Biochemist: A lysine sits just ahead of a proline in a loop at the binding site of our target, a bacterial DNA-binding response regulator.

The target sequence is: MSDKPVILAVDRNRRNLELLSQFLEKEGYHTRAAASPEEFDQALAGSPDIGMALVDISGFDRSIWERCEGLRHVRIPFVVLSPKQSTAIQQASLTSGAHGVLVKPLVARELLGIIRNLLEEDG

The starting minibinder, 85 residues long, is: MKIFTEKQKKEILKRLLKLAREFLKKSKKVKTQEVYDGALKYFEDEVKEALSKSDAPAIAFTALNLVDTYGGTNETFDKFVSILN

Folding the sequences together gives this model.
Amino acid sequence: MSDKPVILAVDRNRRNLELLSQFLEKEGYHTRAAASPEEFDQALAGSPDIGMALVDISGFDRSIWERCEGLRHVRIPFVVLSPKQSTAIQQASLTSGAHGVLVKPLVARELLGIIRNLLEEDG
Amino acid sequence: MKIFTEKQKKEILKRLLKLAREFLKKSKKVKTQEVYDGALKYFEDEVKEALSKSDAPAIAFTALNLVDTYGGTNETFDKFVSILN
């Protein structure tokens, strides 16, 4: 059976996750949500077909970067969603292995473009 | 699954923009006219695109991004969504 890749969506605000999931699922993607570091860890352990992650760092402490490094170690590509333009956030994202940083507010076309690039061009 | 008529699209856009202006005027994260103008332009552009497809979830997604980015509350977000009813 072919497995469709799952997008792991990480966001401290559960309403954000619900709406992002609805938006992405309407576009044809499967999603898994995580609203805490514990849920992040559980999703990685329980969801073998995660093809990429969207990690909104708002509301998390610095330990979120350790979890992002965990994604790199298992070769799951990810994009950081940043609350602001910040050299420090960009540097932390690169150090953790992020494939990109999107500064909020999110533009739907840009988000979908990056998702297509990461899920269609896997190696 | 809701399809908006062209008349509904114009009315919904008008109401969404009015609410966005009111919200952005009160936001502590909107410190300059340039930030205000940019945020409003972002919202209008994204909502027009979503309305052209009768894509209510995309409108809600855009409203959430505006509210989250510029320091709004769940109550503010709920007001945006209620316009889509």
């Amino acid at each position: 059976m072919s497995d469709k890749p799952v997008i792991l969506a990480v966001d401290r605000n559960r309403r954000n996750l619900e709406l992002l999931s609805q938006f992405l699922e309407k576009e044809g993607y499967h999603t898994r949500a995580a609203a805490s570091p514990e849920e992040f860890d559980q999703a990685l352990a329980g969801s073998p077909d995660i093809g990429m992650a969207l990690v909104d760092i708002s509301g998390f402490d610095r330990s979120i970067w350790e979890r992002c490094e965990g994604l790199r170690h298992v070769r799951i590509p990810f994009v950081v969603l940043s609350p602001k333009q910040s050299t420090a956030i960009q540097q932390a994202s690169l150090t953790s292995g992020a494939h990109g940083v999107l500064v909020k507010p999110l533009v739907a076309r840009e988000l979908l473009g990056i998702i297509r690039n990461l899920l269609e061009e896997d190696g | 699954m809701k399809i908006f008529t062209e008349k509904q699209k114009k009315e919904i856009l008008k109401r969404l923009l009015k609410l966005a202006r009111e919200f952005l005027k009160k936001s502590k994260k909107v410190k300059t006219q340039e930030v205000y103008d940019g945020a409003l332009k972002y919202f209008e552009d994204e909502v027009k695109e979503a309305l052209s497809k009768s894509d209510a979830p995309a409108i809600a997604f855009t409203a959430l991004n505006l509210v989250d980015t510029y320091g709004g509350t769940n109550e503010t977000f709920d007001k945006f969504v209620s316009i889509l009813n």

What kind of evidence do we have?

Structural biologist: The structures and binding outcomes all come from a computer model, and none is measured.

Biochemist: How does the binder edit D78E fare?

Structural biologist: It ranks lower than the parent sequence, meaning the best design so far. D78, on binder helix 4, forms a salt bridge with target R15. Glutamate keeps the charge and adds a methylene, yet the variant has no reliable predicted placement. The longer side chain may fit less well.

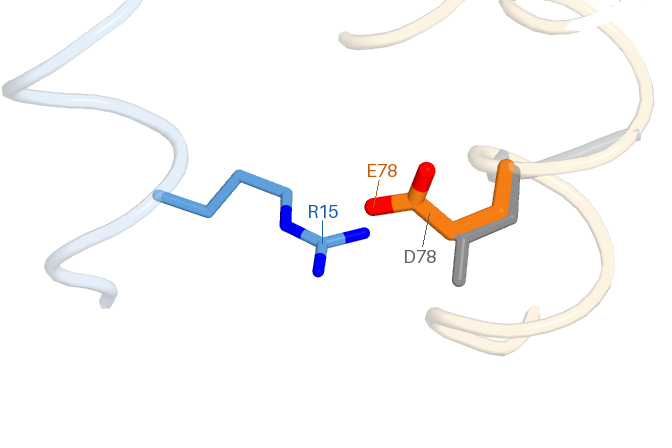
D78E laid onto the parent's pose near target R15, with the old side chain gray, the new one orange and target residues blue. Dashes in these pictures mark polar contacts in a single prediction; the text follows the consensus of the predictions, so the two can differ.

Biochemist: What about D68H?

Structural biologist: That variant is predicted to bind more weakly. On binder helix 3, D68 pairs with the loop lysine, target K104, while lying near the like charge of target D56. Mostly neutral histidine would ease that repulsion but give up the salt bridge, and the binding pose becomes uncertain.

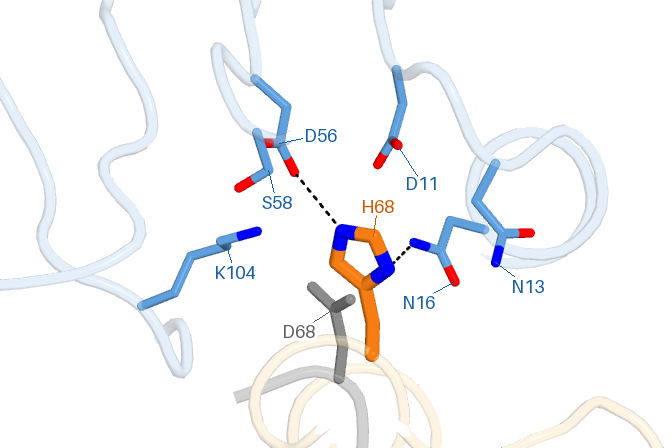
D68H among target D11, N13, N16, D56, S58 and K104.

Biochemist: And P57W?

Structural biologist: It ranks worse. P57, early in binder helix 3, rests against target K26. With tryptophan, no dependable complex emerges. Proline is compact and often suits the start of a helix, so either its loss or the added bulk could be responsible.

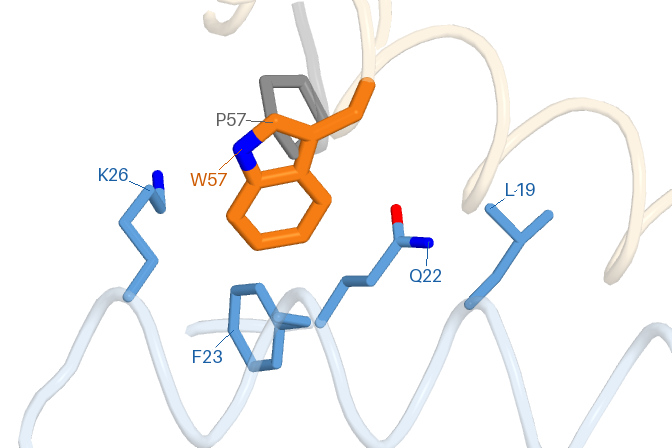
P57W beside target L19, Q22, F23 and K26.

Biochemist: What does D68L do?

Structural biologist: Predicted binding is weaker. Leucine branches much as aspartate does, but it has no charge to offer target K104, and the binder's position is left in doubt. I infer that shape alone is insufficient in this polar spot.

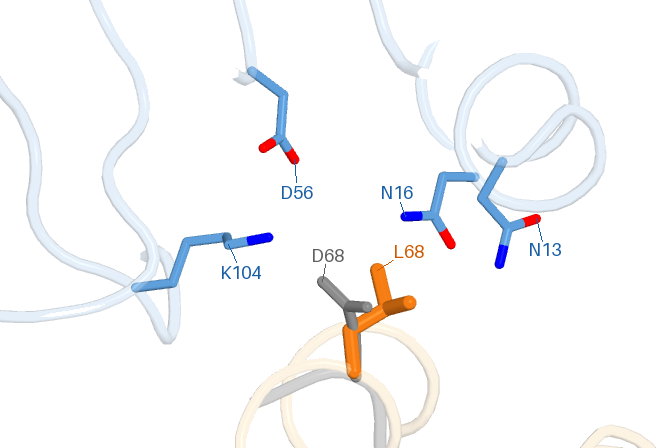
D68L overlaid on the parent's pose, with target N13, N16, D56 and K104.

Biochemist: How does F61L compare?

Structural biologist: It ranks below the parent sequence. F61 extends from binder helix 3 into a hydrophobic patch made by target L20, F23 and L106. Leucine is also hydrophobic, but it is smaller and lacks the flat ring. It may cover the patch less fully, though the variant's pose is too uncertain to show that.

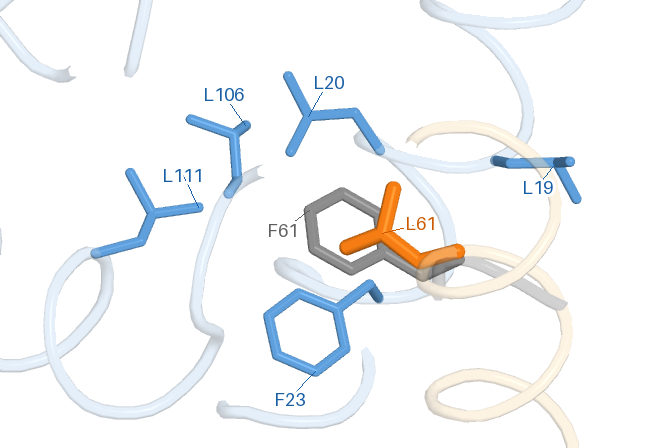
F61L placed on the parent's pose, amid target L19, L20, F23, L106 and L111.

Biochemist: What happens with M1S?

Structural biologist: This variant ranks higher and becomes the parent sequence. The position is the binder's amino terminus, where neither methionine nor the small, polar serine keeps any lasting contact with the target. The contacts don't explain the gain.

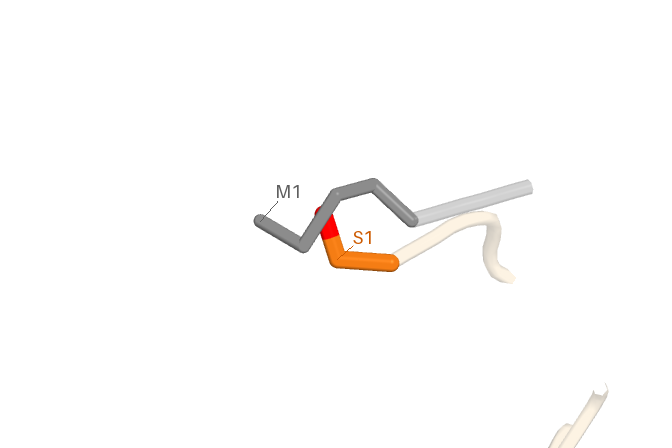
M1S, with no target residue near enough to be drawn.

Biochemist: With S1 in place, how does D68H rank?

Structural biologist: Far lower than the new parent sequence. Binder D68 still forms its salt bridge to target K104 in that parent, and histidine again leaves the complex unresolved. The preference for aspartate holds in both backgrounds.

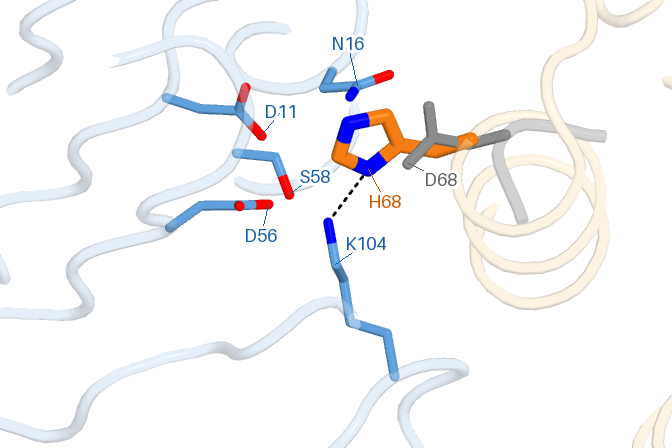
D68H with target D11, N16, D56, S58 and K104 around it.

Biochemist: And N74W?

Structural biologist: It is predicted to bind much more weakly. N74, on binder helix 4, lies against target R15. Tryptophan can stack on arginine in principle, but here no trustworthy arrangement appears. Its large ring may be hard to accommodate where a small amide fits.

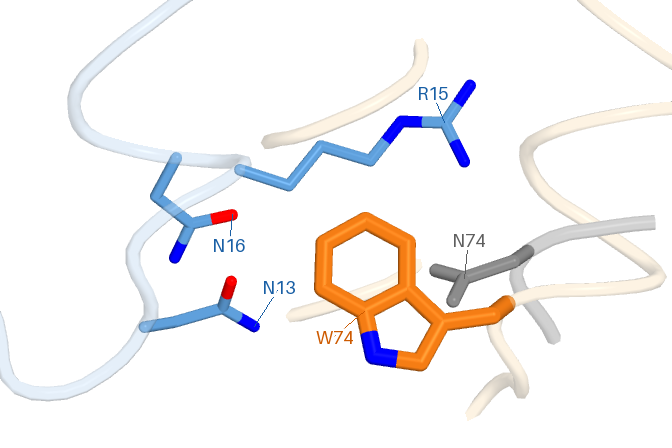
N74W near target N13, R15 and N16.

Biochemist: What comes of T69I?

Structural biologist: The ranking is far worse. T69, on binder helix 3, touches P105 in the target loop. Isoleucine keeps the branching but replaces the hydroxyl with a larger hydrocarbon group, and the binder cannot be placed with confidence. Either size or lost polarity might matter.

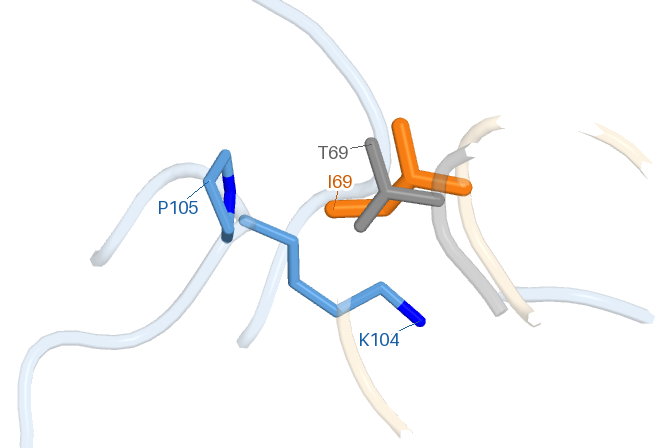
T69I next to target K104 and P105.

Biochemist: How about N65L?

Structural biologist: It ranks far lower. In the parent sequence, N65 of helix 3 sits against target P105 and L106 and hydrogen bonds to the L106 backbone. A leucine side chain cannot make that bond, which plausibly explains why this variant lacks a well-defined pose.

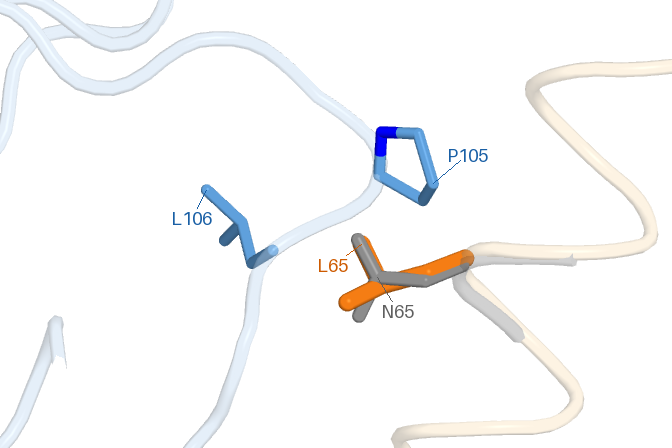
N65L superimposed on the parent's pose, beside target P105 and L106.

Biochemist: Where does D68F land?

Structural biologist: It ranks far worse than the parent sequence. Binder D68's salt bridge to target K104 is beyond the chemistry of phenylalanine, and no convincing complex is modelled. Histidine, leucine and phenylalanine differ in shape but all lack the negative charge, so that loss is a likely common cause.

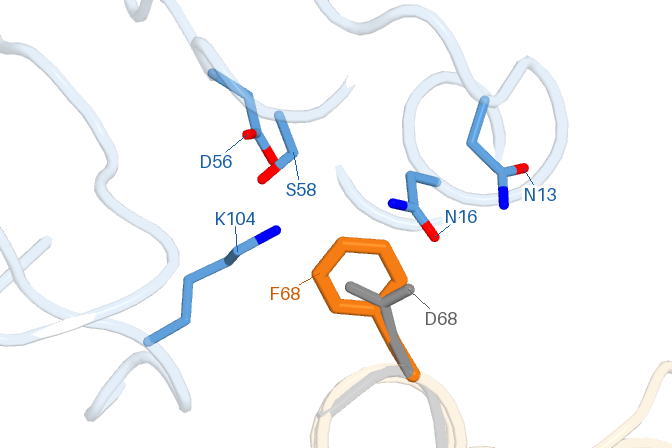
D68F set onto the parent's pose, among target N13, N16, D56, S58 and K104.

Biochemist: What is the prediction for E46K?

Structural biologist: Much weaker binding is expected. E46, on binder helix 2, contacts target V107 and hydrogen bonds to the backbone of target A108. A carboxylate can accept a bond from a backbone amide, whereas lysine's side chain cannot and might also be repelled by target R109. The new geometry is too uncertain to separate those effects.

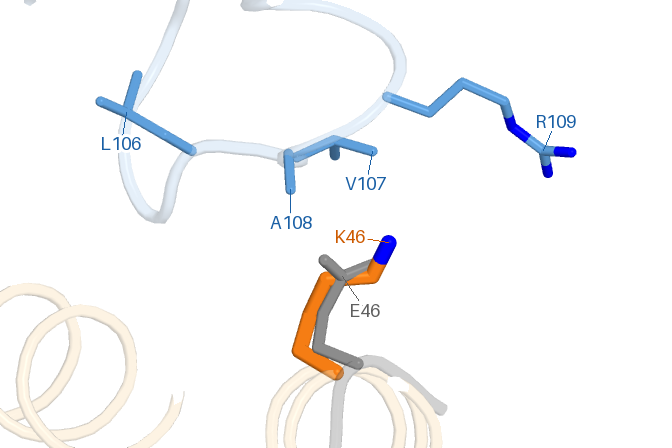
E46K alongside target L106, V107, A108 and R109.

Biochemist: And L64A?

Structural biologist: It ranks far higher, so A64 joins S1 in the parent sequence. L64, on binder helix 3, presses against target N16 and L19, while alanine only grazes them. Meanwhile binder D68 gains packing and a hydrogen bond with target N16. My inference is that leucine is too bulky here, and trimming it lets the neighboring polar groups meet.

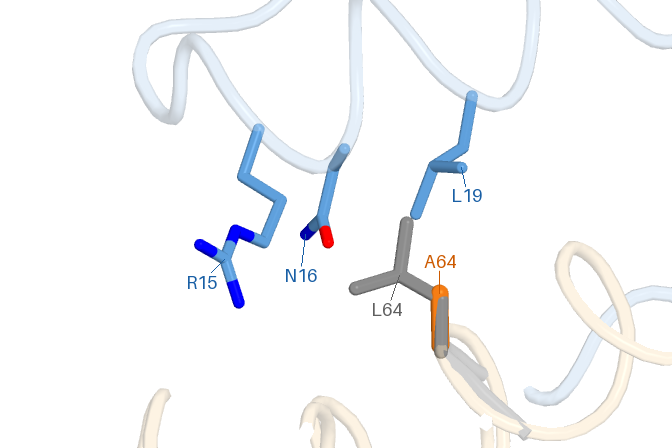
L64A facing target R15, N16 and L19.

Biochemist: What does F77T do?

Structural biologist: The variant is predicted to bind much more tightly, and this edit is carried forward too. F77, on binder helix 4, leans on target R15 and L19, whereas threonine just brushes L19. Binder N74 gains a hydrogen bond to target N13, although binder N65 loses its packing against target P105, and binder D68 its packing against target N16. Removing the ring may let helix 4 settle more favorably.

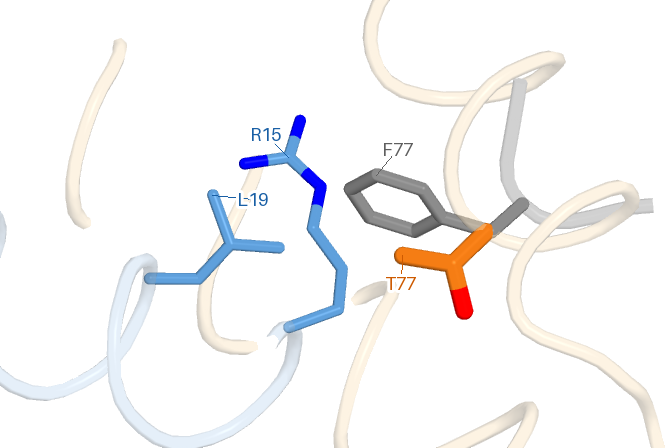
F77T opposite target R15 and L19.

Biochemist: How does D55N turn out?

Structural biologist: It ranks about the same, so the parent sequence keeps its aspartate. D55, in a binder loop, lies close to the like charge of target E27. Asparagine replaces that pairing with a hydrogen bond to E27, and binder N65 regains its contact with target P105. The chemistry looks friendlier, but these contacts may contribute too little to shift the ranking.

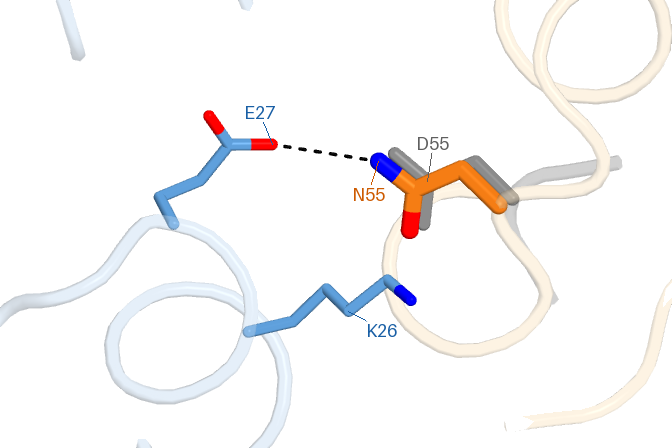
D55N near target K26 and E27.

Biochemist: And D78G?

Structural biologist: Predicted binding is essentially unchanged, and the parent sequence stays as it is. Binder D78 still pairs with target R15 in the parent, while glycine keeps no consistent contact with the target. The salt bridge therefore seems dispensable in this background. That suggests the earlier D78E result reflects something other than a lost bridge, perhaps the extra length, though the two variants have different parents.

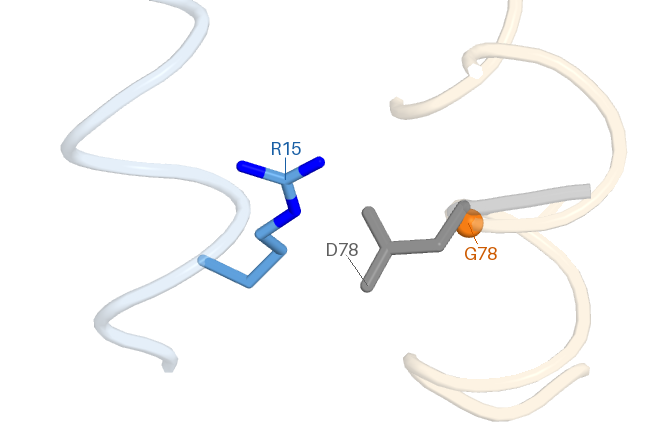
D78G beside target R15.

Biochemist: Which design is best overall?

Structural biologist: The one carrying M1S/L64A/F77T. It ranks far higher than the starting design, and its interface is predicted with confidence.

Its sequence is: SKIFTEKQKKEILKRLLKLAREFLKKSKKVKTQEVYDGALKYFEDEVKEALSKSDAPAIAFTAANLVDTYGGTNETTDKFVSILN

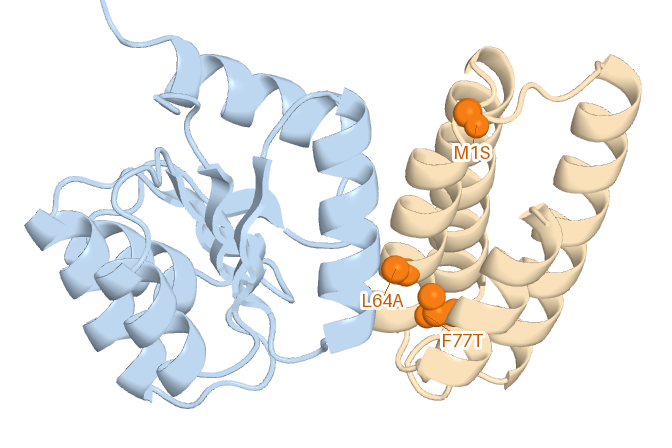
The whole final complex, with the target pale blue, the binder pale orange and the side chains changed by M1S/L64A/F77T as orange spheres.

Biochemist: So what does this target want from a binder?

Structural biologist: The predictions favor an aromatic anchor with well-matched polar groups around it. On binder helix 3, F61 covers target L20, F23, L106, A108 and L111, and leucine is a poorer substitute. Binder N65 supplies an amide for the target L106 backbone, binder D68 a negative charge for target K104, and binder T69 a small polar side chain against target P105. From helix 2, binder E46 bonds to the target A108 backbone. Binder Y42 lies along target P105, L106 and V107, though no variant tests it.

Opposite target R15, N16 and L19, the predictions favor small side chains: alanine at binder position 64 and threonine at 77, with binder N74 reaching target N13. Binder positions 55 and 78 tolerate asparagine and glycine respectively, and serine is preferred at position 1 for no evident structural reason. The things to avoid in the binder, by these rankings, are tryptophan at 57 or 74, a positive charge at 46, and hydrophobic replacements for the polar side chains at 65, 68 and 69.